Researcher: A tryptophan on a helix stands out at this site on the target, a DUF4440 domain-containing protein from Alphaproteobacteria.

The target sequence is: MDDDRVWNFETGLWKASEERYHERVDPECIMALSHAPYLFQGEAAVEAVTGTPEWDEVSFSNRSISRPQEGLIVVGYEVDAHKGDTRFRAACTSVYRRIEHEEWTVVQHAQIARDMADAG

The starting nanobody is: EVQLVESGGRLVRTGGSLRLSCAASGFTFRILVMGWFRQAPGKEREVVAAIDIREGTTWHADSVKGRFTISRDNAKNTVYLQMNSLKPEDTAVYYCAAMTRAGSGGNPYDYWGQGTQVTVSS

Computed backbone of the complex, before any changes:
């Protein structure tokens, strides 16, 4: 998966309005997110990356990609997301693994929130 | 789609115990996580405890750890908050909340109950 496809895929996790969002997150995924219970695994992790709310604008900065072995991609970035007057900023990591035939899933995602948004 | 109804809030003495209940109805098969939040007058709403409905994993805020316990009865679509060793600072409206669509960034709890008042007197 080339770099542009990686970033399109990662954007899809933040603006995932598609009904197939569970196919992008591996059932074995573990996530650390900014809201309780903070650690998500199993089906909760599969569902956790699709944005609720759906963000209107999402931008990534300080982007980094590492390919430590065949079939494994690690990304790091800062996200700046907006919905109306609500803003969310975080430093993030994700890990992708290849499951078959150029198909990739997220197996790890983490967020360190930079601002605590007041959005409900 | 999903409705949450809290019950059990009342006046108790410092050091006392109380059990809150939250019954879920509607499309409950969509619920991934349920949580208890509280809001004291003049303060922001804060998370107290949460539970993964399917795997049973729990989380508790440091301010209540060891005193409060979240639990579930999936057959009744109900979660509980057992509150022991209550302190005046636990006085708040307690809200049940459910997460049916998890999301990155925002507050992913998309369904909320009406709240139940807990008052802890000296």
């Amino acid at each position: 998966m080339d770099d542009d496809r990686v970033w399109n895929f990662e954007t899809g996790l933040w603006k995932a309005s598609e009904e197939r969002y569970h196919e992008r997150v591996d059932p074995e995924c573990i996530m650390a997110l900014s809201h309780a219970p903070y650690l998500f695994q199993g089906e909760a992790a599969v569902e956790a990356v699709t944005g609720t709310p759906e963000w209107d604008e999402v931008s990534f900065s300080n982007r980094s990609i590492s390919r430590p072995q065949e079939g494994l991609i690690v990304v790091g970035y800062e996200v700046d997301a907006h919905k109306g007057d609500t803003r969310f900023r975080a430093a993030c990591t994700s890990v992708y693994r290849r499951i078959e035939h150029e198909e990739w899933t997220v197996v790890q995602h983490a967020q360190i929130a930079r601002d605590m948004a007041d959005a409900g | 789609e999903v409705q949450l109804v809290e019950s059990g809030g009342r006046l108790v003495r410092t050091g006392g115990s109380l059990r809150l209940s939250c019954a879920a109805s509607g499309f409950t098969f969509r619920i991934l996580v349920m949580g208890w939040f509280r809001q004291a007058p003049g303060k922001e709403r804060e998370v107290v405890a949460a539970i993964d409905i399917r795997e049973g994993t729990t989380w508790h805020a440091d301010s209540v750890k060891g005193r409060f316990t979240i639990s579930r009865d999936n057959a009744k679509n109900t979660v509980y908050l057992q509150m022991n060793s209550l302190k005046p600072e636990d006085t708040a409206v307690y809200y049940c909340a459910a997460m049916t669509r998890a999301g990155s960034g925002g507050n992913p709890y998309d369904y909320w109950g009406q709240g139940t008042q807990v008052t802890v007197s000296s």

Modeller: Its CDR3 loop reaches that tryptophan, target Trp14, while CDR2 covers target Ala36 to Tyr38. Numbering is sequential along each chain, not by an antibody scheme. All structures and outcomes here are computed, not measured.

Researcher: Would changing binder serine 104 to valine be expected to raise or lower binding?

Modeller: Raise it, most likely. Serine meets target Trp14; valine adds Leu13 and Leu33, plus a backbone hydrogen bond to Gln111. A nonpolar side chain probably suits this greasy patch. The variant becomes the parent sequence, on which the next step builds.

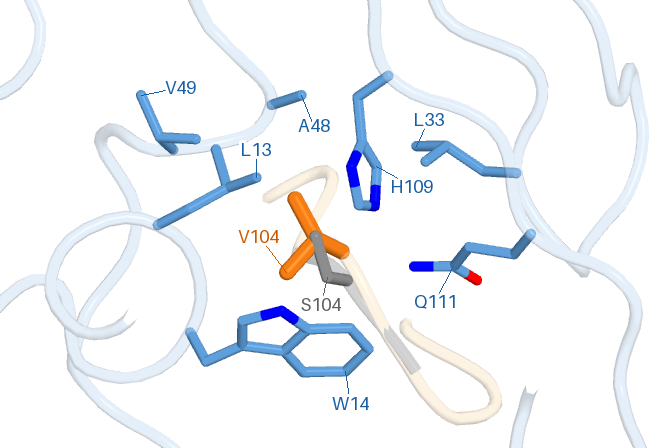
Serine 104 to valine, with the old side chain gray, the new one orange, and target residues including Leu13, Trp14 and Leu33 blue. Each close-up shows one of several predicted models, with close polar atoms joined by dashes; the text counts only contacts that most of the models share.

Researcher: Judge glutamate 55 to tyrosine with methionine 99 to asparagine: does binding drop?

Modeller: Yes, it is predicted to drop, so the parent stays. Tyrosine settles against target Glu43 and Ala44, which glutamate only grazes, but asparagine gives up methionine's packing with target His35 and Phe40. Either substitution could be responsible.

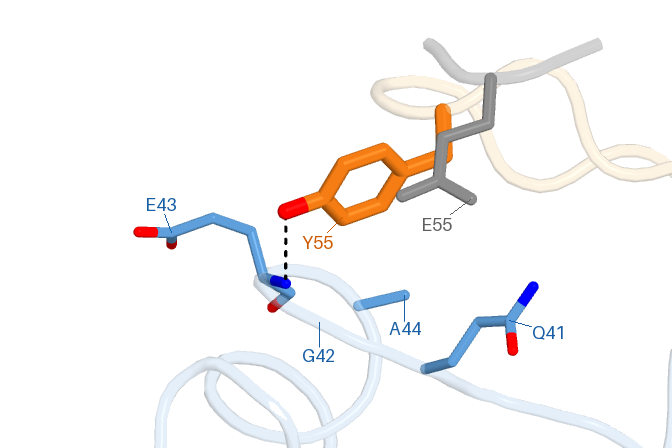
Glutamate 55 to tyrosine, beside target Glu43 and Ala44.

Researcher: What does glycine 106 to proline do to binding?

Modeller: It weakens predicted binding and is dropped. Proline engages target Trp55 and Phe88 more than glycine does, but binder Gly103 loses its backbone hydrogen bond with target Ala48. The rigid ring may distort the loop.

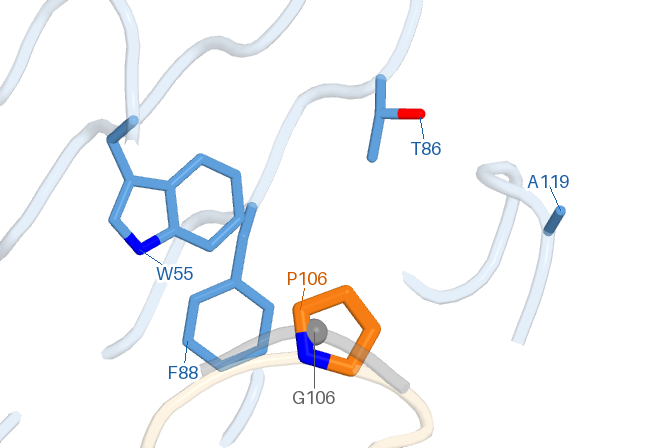
Glycine 106 to proline, near target Trp55 and Phe88.

Researcher: Relative to the parent sequence, should methionine 99 to leucine raise or lower binding?

Modeller: Lower it, most likely, so methionine stays. Leucine loses target Phe40 and only brushes His35. Both side chains are hydrophobic, so methionine's longer, unbranched reach seems to matter, which also fits the asparagine result.

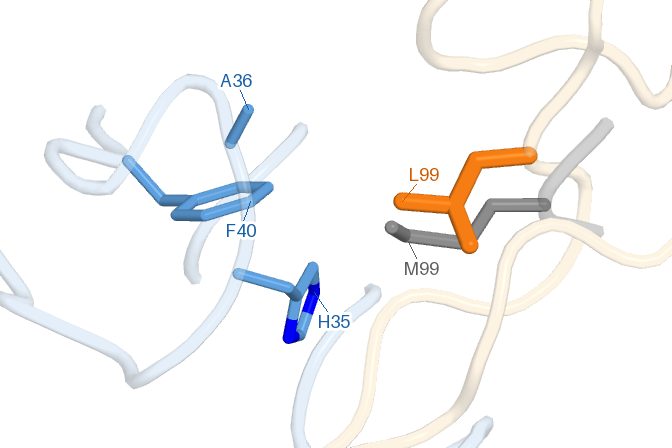
Methionine 99 to leucine, by target His35 and Phe40.

Researcher: Take glycine 105 to tyrosine: does binding drop?

Modeller: Yes, in the prediction, and glycine is kept. The ring lies against target Pro53, Trp55 and Phe88, where glycine makes little contact. However, binder Gly103 again loses its hydrogen bond, and binder Arg54 its salt bridge with target Glu47, apparently outweighing the gain.

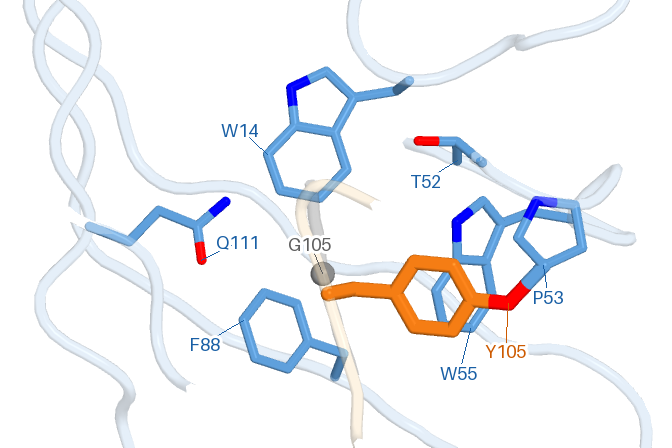
Glycine 105 to tyrosine, among target Pro53, Trp55 and Phe88.

Researcher: What do arginine 101 to asparagine and glycine 103 to phenylalanine do together?

Modeller: They strengthen modelled binding, giving a new parent sequence. Position 101 moves from target Gly51 to Pro53. Position 103 trades its backbone hydrogen bond for a pocket lined by target Leu13, Trp14, Met31, Leu33, Ala48, Val49, Thr52 and His109, while binder Val104 leaves Trp14 and Leu33. Burying an aromatic ring in these largely nonpolar surroundings plausibly helps, though this step cannot separate the substitutions.

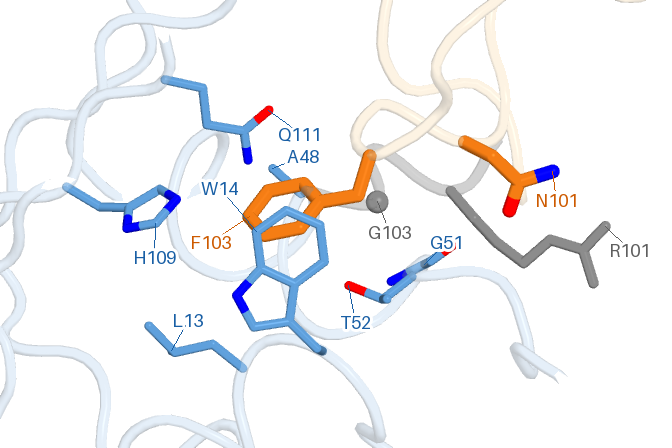
Glycine 103 to phenylalanine and arginine 101 to asparagine, with target Leu13, Trp14 and Gly51.

Researcher: Would leucine 32 to tyrosine, arginine 54 to leucine and glycine 106 to aspartate raise or lower binding?

Modeller: Lower it, most likely, so none is kept. Tyrosine adds target Phe40, but leucine cannot keep arginine's salt bridge with target Glu47. Aspartate reaches target Met116 while losing glycine's backbone hydrogen bond to His35. The lost polar contacts may explain the decline.

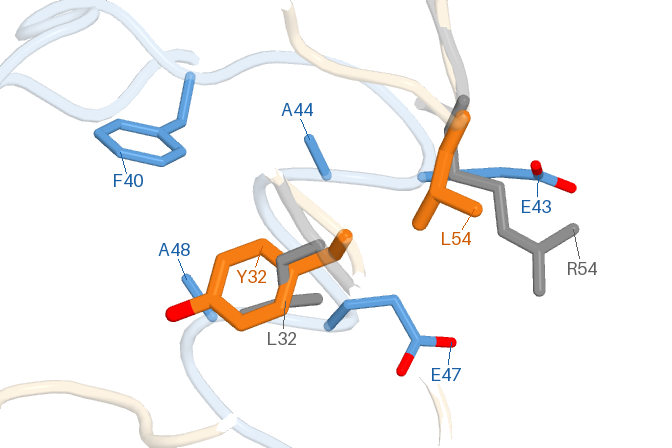
Leucine 32 to tyrosine and arginine 54 to leucine, beside target Phe40, Glu43 and Glu47.

Researcher: Judge asparagine 101 to arginine, phenylalanine 103 to leucine and valine 104 to histidine: does binding drop?

Modeller: Yes, computed binding drops sharply, and the parent stands. Arginine and histidine both leave target Pro53, the former for Gly51 and Thr52, the latter to hydrogen-bond with Glu54. Leucine occupies the pocket but misses target Trp14, Thr52 and His109, suggesting a poorer fit.

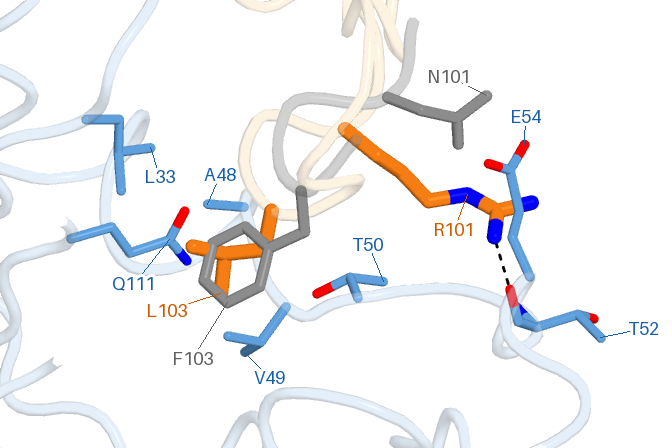
Phenylalanine 103 to leucine and asparagine 101 to arginine, near target Leu33, Ala48 and Thr52.

Researcher: What happens with tryptophan 59 to isoleucine, asparagine 101 to tryptophan and glycine 105 to tryptophan?

Modeller: Predicted binding weakens greatly, and all are discarded. The variant has no reliable placement, so its contacts cannot explain why. In the parent, binder Trp59 covers target Ala36, Pro37 and Tyr38; losing that broad ring or crowding CDR3 could hurt.

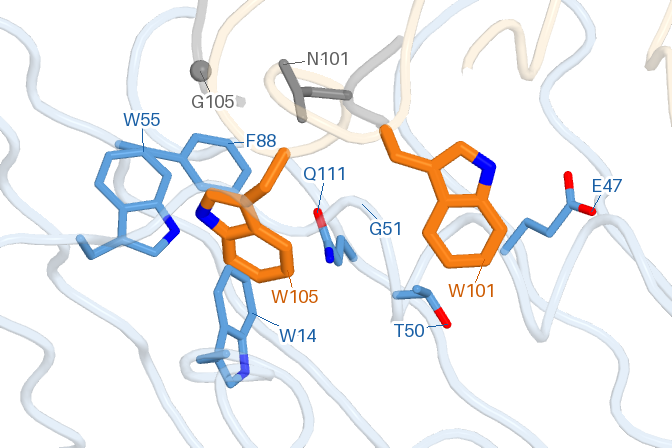
Glycine 105 and asparagine 101 to tryptophan, laid onto the parent's pose near target Trp14, Gly51 and Trp55.

Researcher: Should isoleucine 31 to tryptophan, alanine 102 to aspartate and valine 104 to isoleucine raise or lower binding?

Modeller: Lower it greatly, most likely, leaving the parent unchanged. Position 31 has no stable contact either way. Aspartate loses alanine's contact with target Ala48, and position 104 moves from target Pro53 to Leu13 and His109. The binder shifts, and its Phe103 loses target Trp14. A charge beside the nonpolar pocket may be unwelcome.

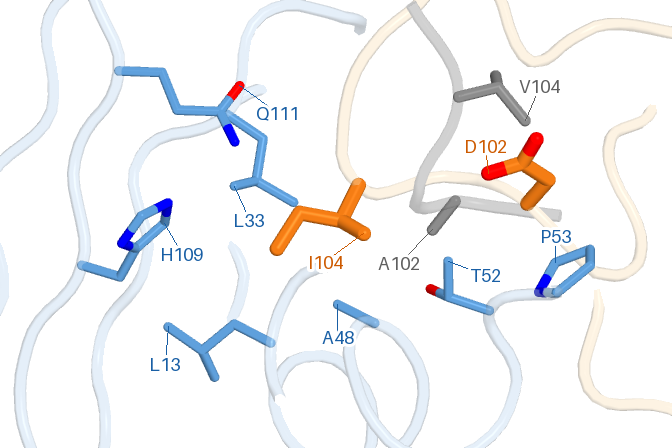
Valine 104 to isoleucine and alanine 102 to aspartate, with the old binder laid onto the new pose near target Leu13, Ala48 and His109.

Researcher: Consider alanine 102 to histidine, phenylalanine 103 to valine and tyrosine 109 to phenylalanine: does binding drop?

Modeller: Yes, steeply in the model, so these are set aside. Histidine adds a backbone hydrogen bond with target Gly51, but the binder repositions and valine lies outside the pocket, against target Pro53 and Trp55. Without its hydroxyl, position 109 loses the hydrogen bond to target Ala36's backbone.

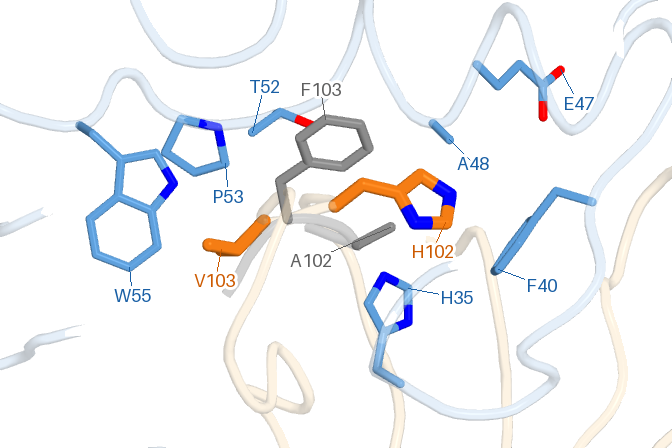
Phenylalanine 103 to valine and alanine 102 to histidine, by target Ala48, Pro53 and Trp55.

Researcher: What do aspartate 52 to tryptophan, tryptophan 59 to serine and proline 108 to histidine do?

Modeller: They severely weaken expected binding and are not kept. The original residues meet target Ala44, the Ala36 to Tyr38 stretch and His35, respectively. No trustworthy arrangement emerges for the variant, so the cause stays open.

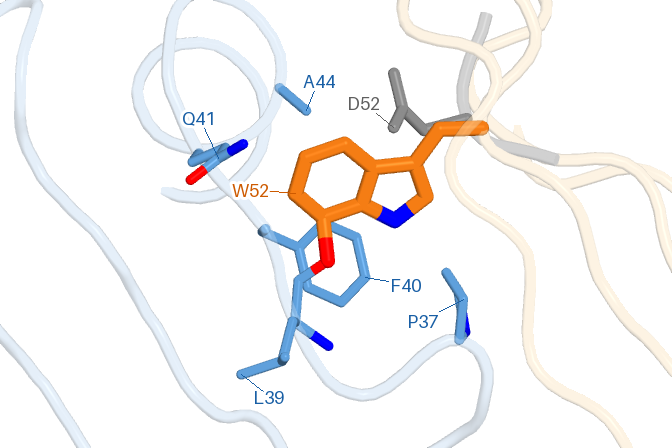
Aspartate 52 to tryptophan, near target Pro37, Phe40 and Ala44.

Researcher: Would leucine 32 to glycine raise or lower binding?

Modeller: Lower it greatly, most likely, so leucine stays. It rests against target Glu47 and Ala48, whereas glycine makes no lasting contact. This lone substitution suggests that packing against that helix is an important support.

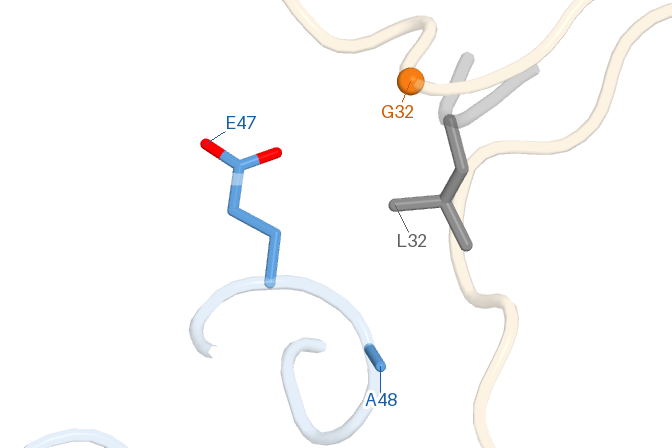
Leucine 32 to glycine, opposite target Glu47 and Ala48.

Researcher: Judge leucine 32 to proline, glycine 105 to tyrosine and tyrosine 109 to isoleucine: does binding drop?

Modeller: Yes, it is predicted to fall heavily, and the parent remains. There is no dependable structure to interpret, although the variant removes both the leucine that meets the target helix and the tyrosine that bonds to target Ala36.

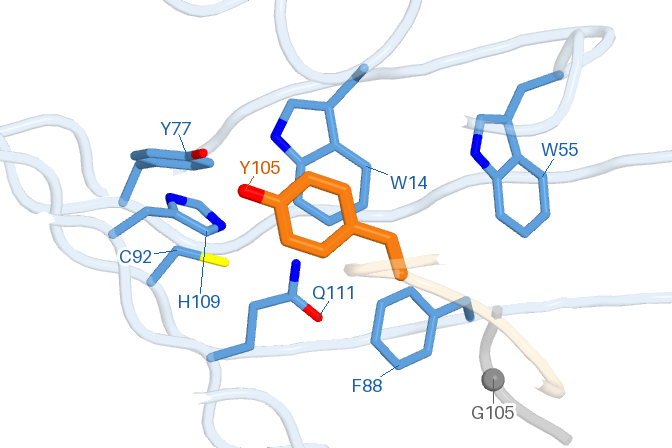
Glycine 105 to tyrosine, laid onto the parent's pose near target Trp14, Trp55 and Phe88.

Researcher: What do valine 33 to alanine, arginine 54 to tyrosine and proline 108 to alanine do?

Modeller: They strengthen predicted binding and form the new parent sequence. Tyrosine gives up the salt bridge but lies along target Glu43, Ala44 and Glu47. Binder Ala33 largely withdraws from target Pro37 and Phe40, while binder Ala108 keeps target His35. Binder Met99 regains His35 and Phe40, and binder Val104 adds a backbone hydrogen bond to His35. The smaller side chains may let neighbours settle, but no substitution earns the credit alone.

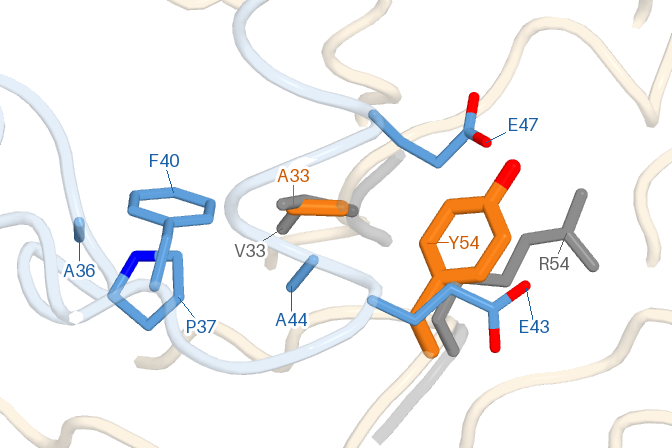
Arginine 54 to tyrosine and valine 33 to alanine, with target Pro37, Ala44 and Glu47.

Researcher: Should alanine 50 to glycine with threonine 58 to asparagine raise or lower binding?

Modeller: Lower it, most likely, so neither carries forward. Alanine's methyl fits against target Ala36 and Pro37, and glycine loses that fit. Position 58 only skims Pro37 either way, making the missing methyl a plausible but unproven cause.

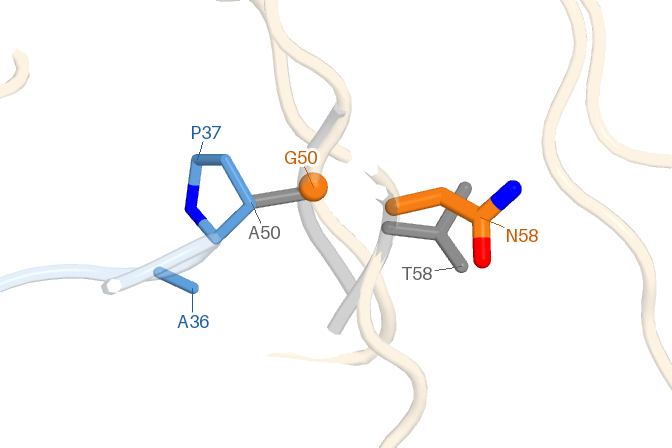
Alanine 50 to glycine and threonine 58 to asparagine, beside target Ala36 and Pro37.

Researcher: Take phenylalanine 103 to leucine alone: does binding drop?

Modeller: Yes, modelled binding drops, and phenylalanine stays. Leucine keeps target Leu33 and Thr52 but loses Leu13, Trp14, Met31, Ala48 and His109. The pocket appears to need the larger ring as well as hydrophobic character.

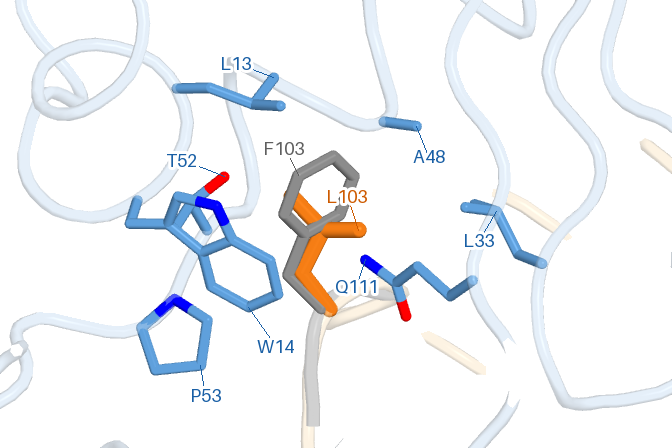
Phenylalanine 103 to leucine, among target Trp14, Leu33 and Thr52.

Researcher: Which design comes out best?

Modeller: The one combining valine 33 to alanine, arginine 54 to tyrosine, arginine 101 to asparagine, glycine 103 to phenylalanine, serine 104 to valine and proline 108 to alanine. It is predicted to bind far better than the start, with moderate confidence in its interface.

Its sequence is: EVQLVESGGRLVRTGGSLRLSCAASGFTFRILAMGWFRQAPGKEREVVAAIDIYEGTTWHADSVKGRFTISRDNAKNTVYLQMNSLKPEDTAVYYCAAMTNAFVGGNAYDYWGQGTQVTVSS

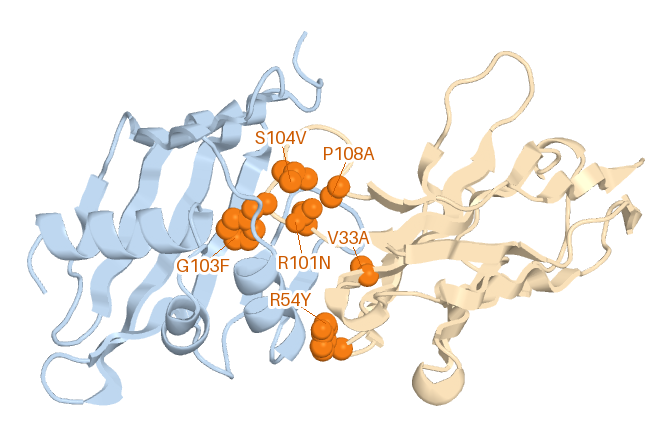
The final complex, with the target pale blue, the binder pale orange and the changed side chains as orange spheres.

Researcher: What does this target want from a binder?

Modeller: The predictions favor an aromatic ring at binder position 103 for the pocket around target Trp14, leucine at 32 against target Glu47 and Ala48, a long, flexible methionine at 99 for target His35 and Phe40, and valine over serine at 104. Single substitutions support each of these.

With less certainty, since they change only in groups, the predictions favor binder Tyr54 along the target helix, and binder Ala50, Trp59 and the hydrogen-bonding Tyr109 around target Ala36 and Pro37. They disfavor shrinking these anchors, or replacing binder glycines 105 and 106 with bulky or rigid residues, whose new contacts can cost existing ones.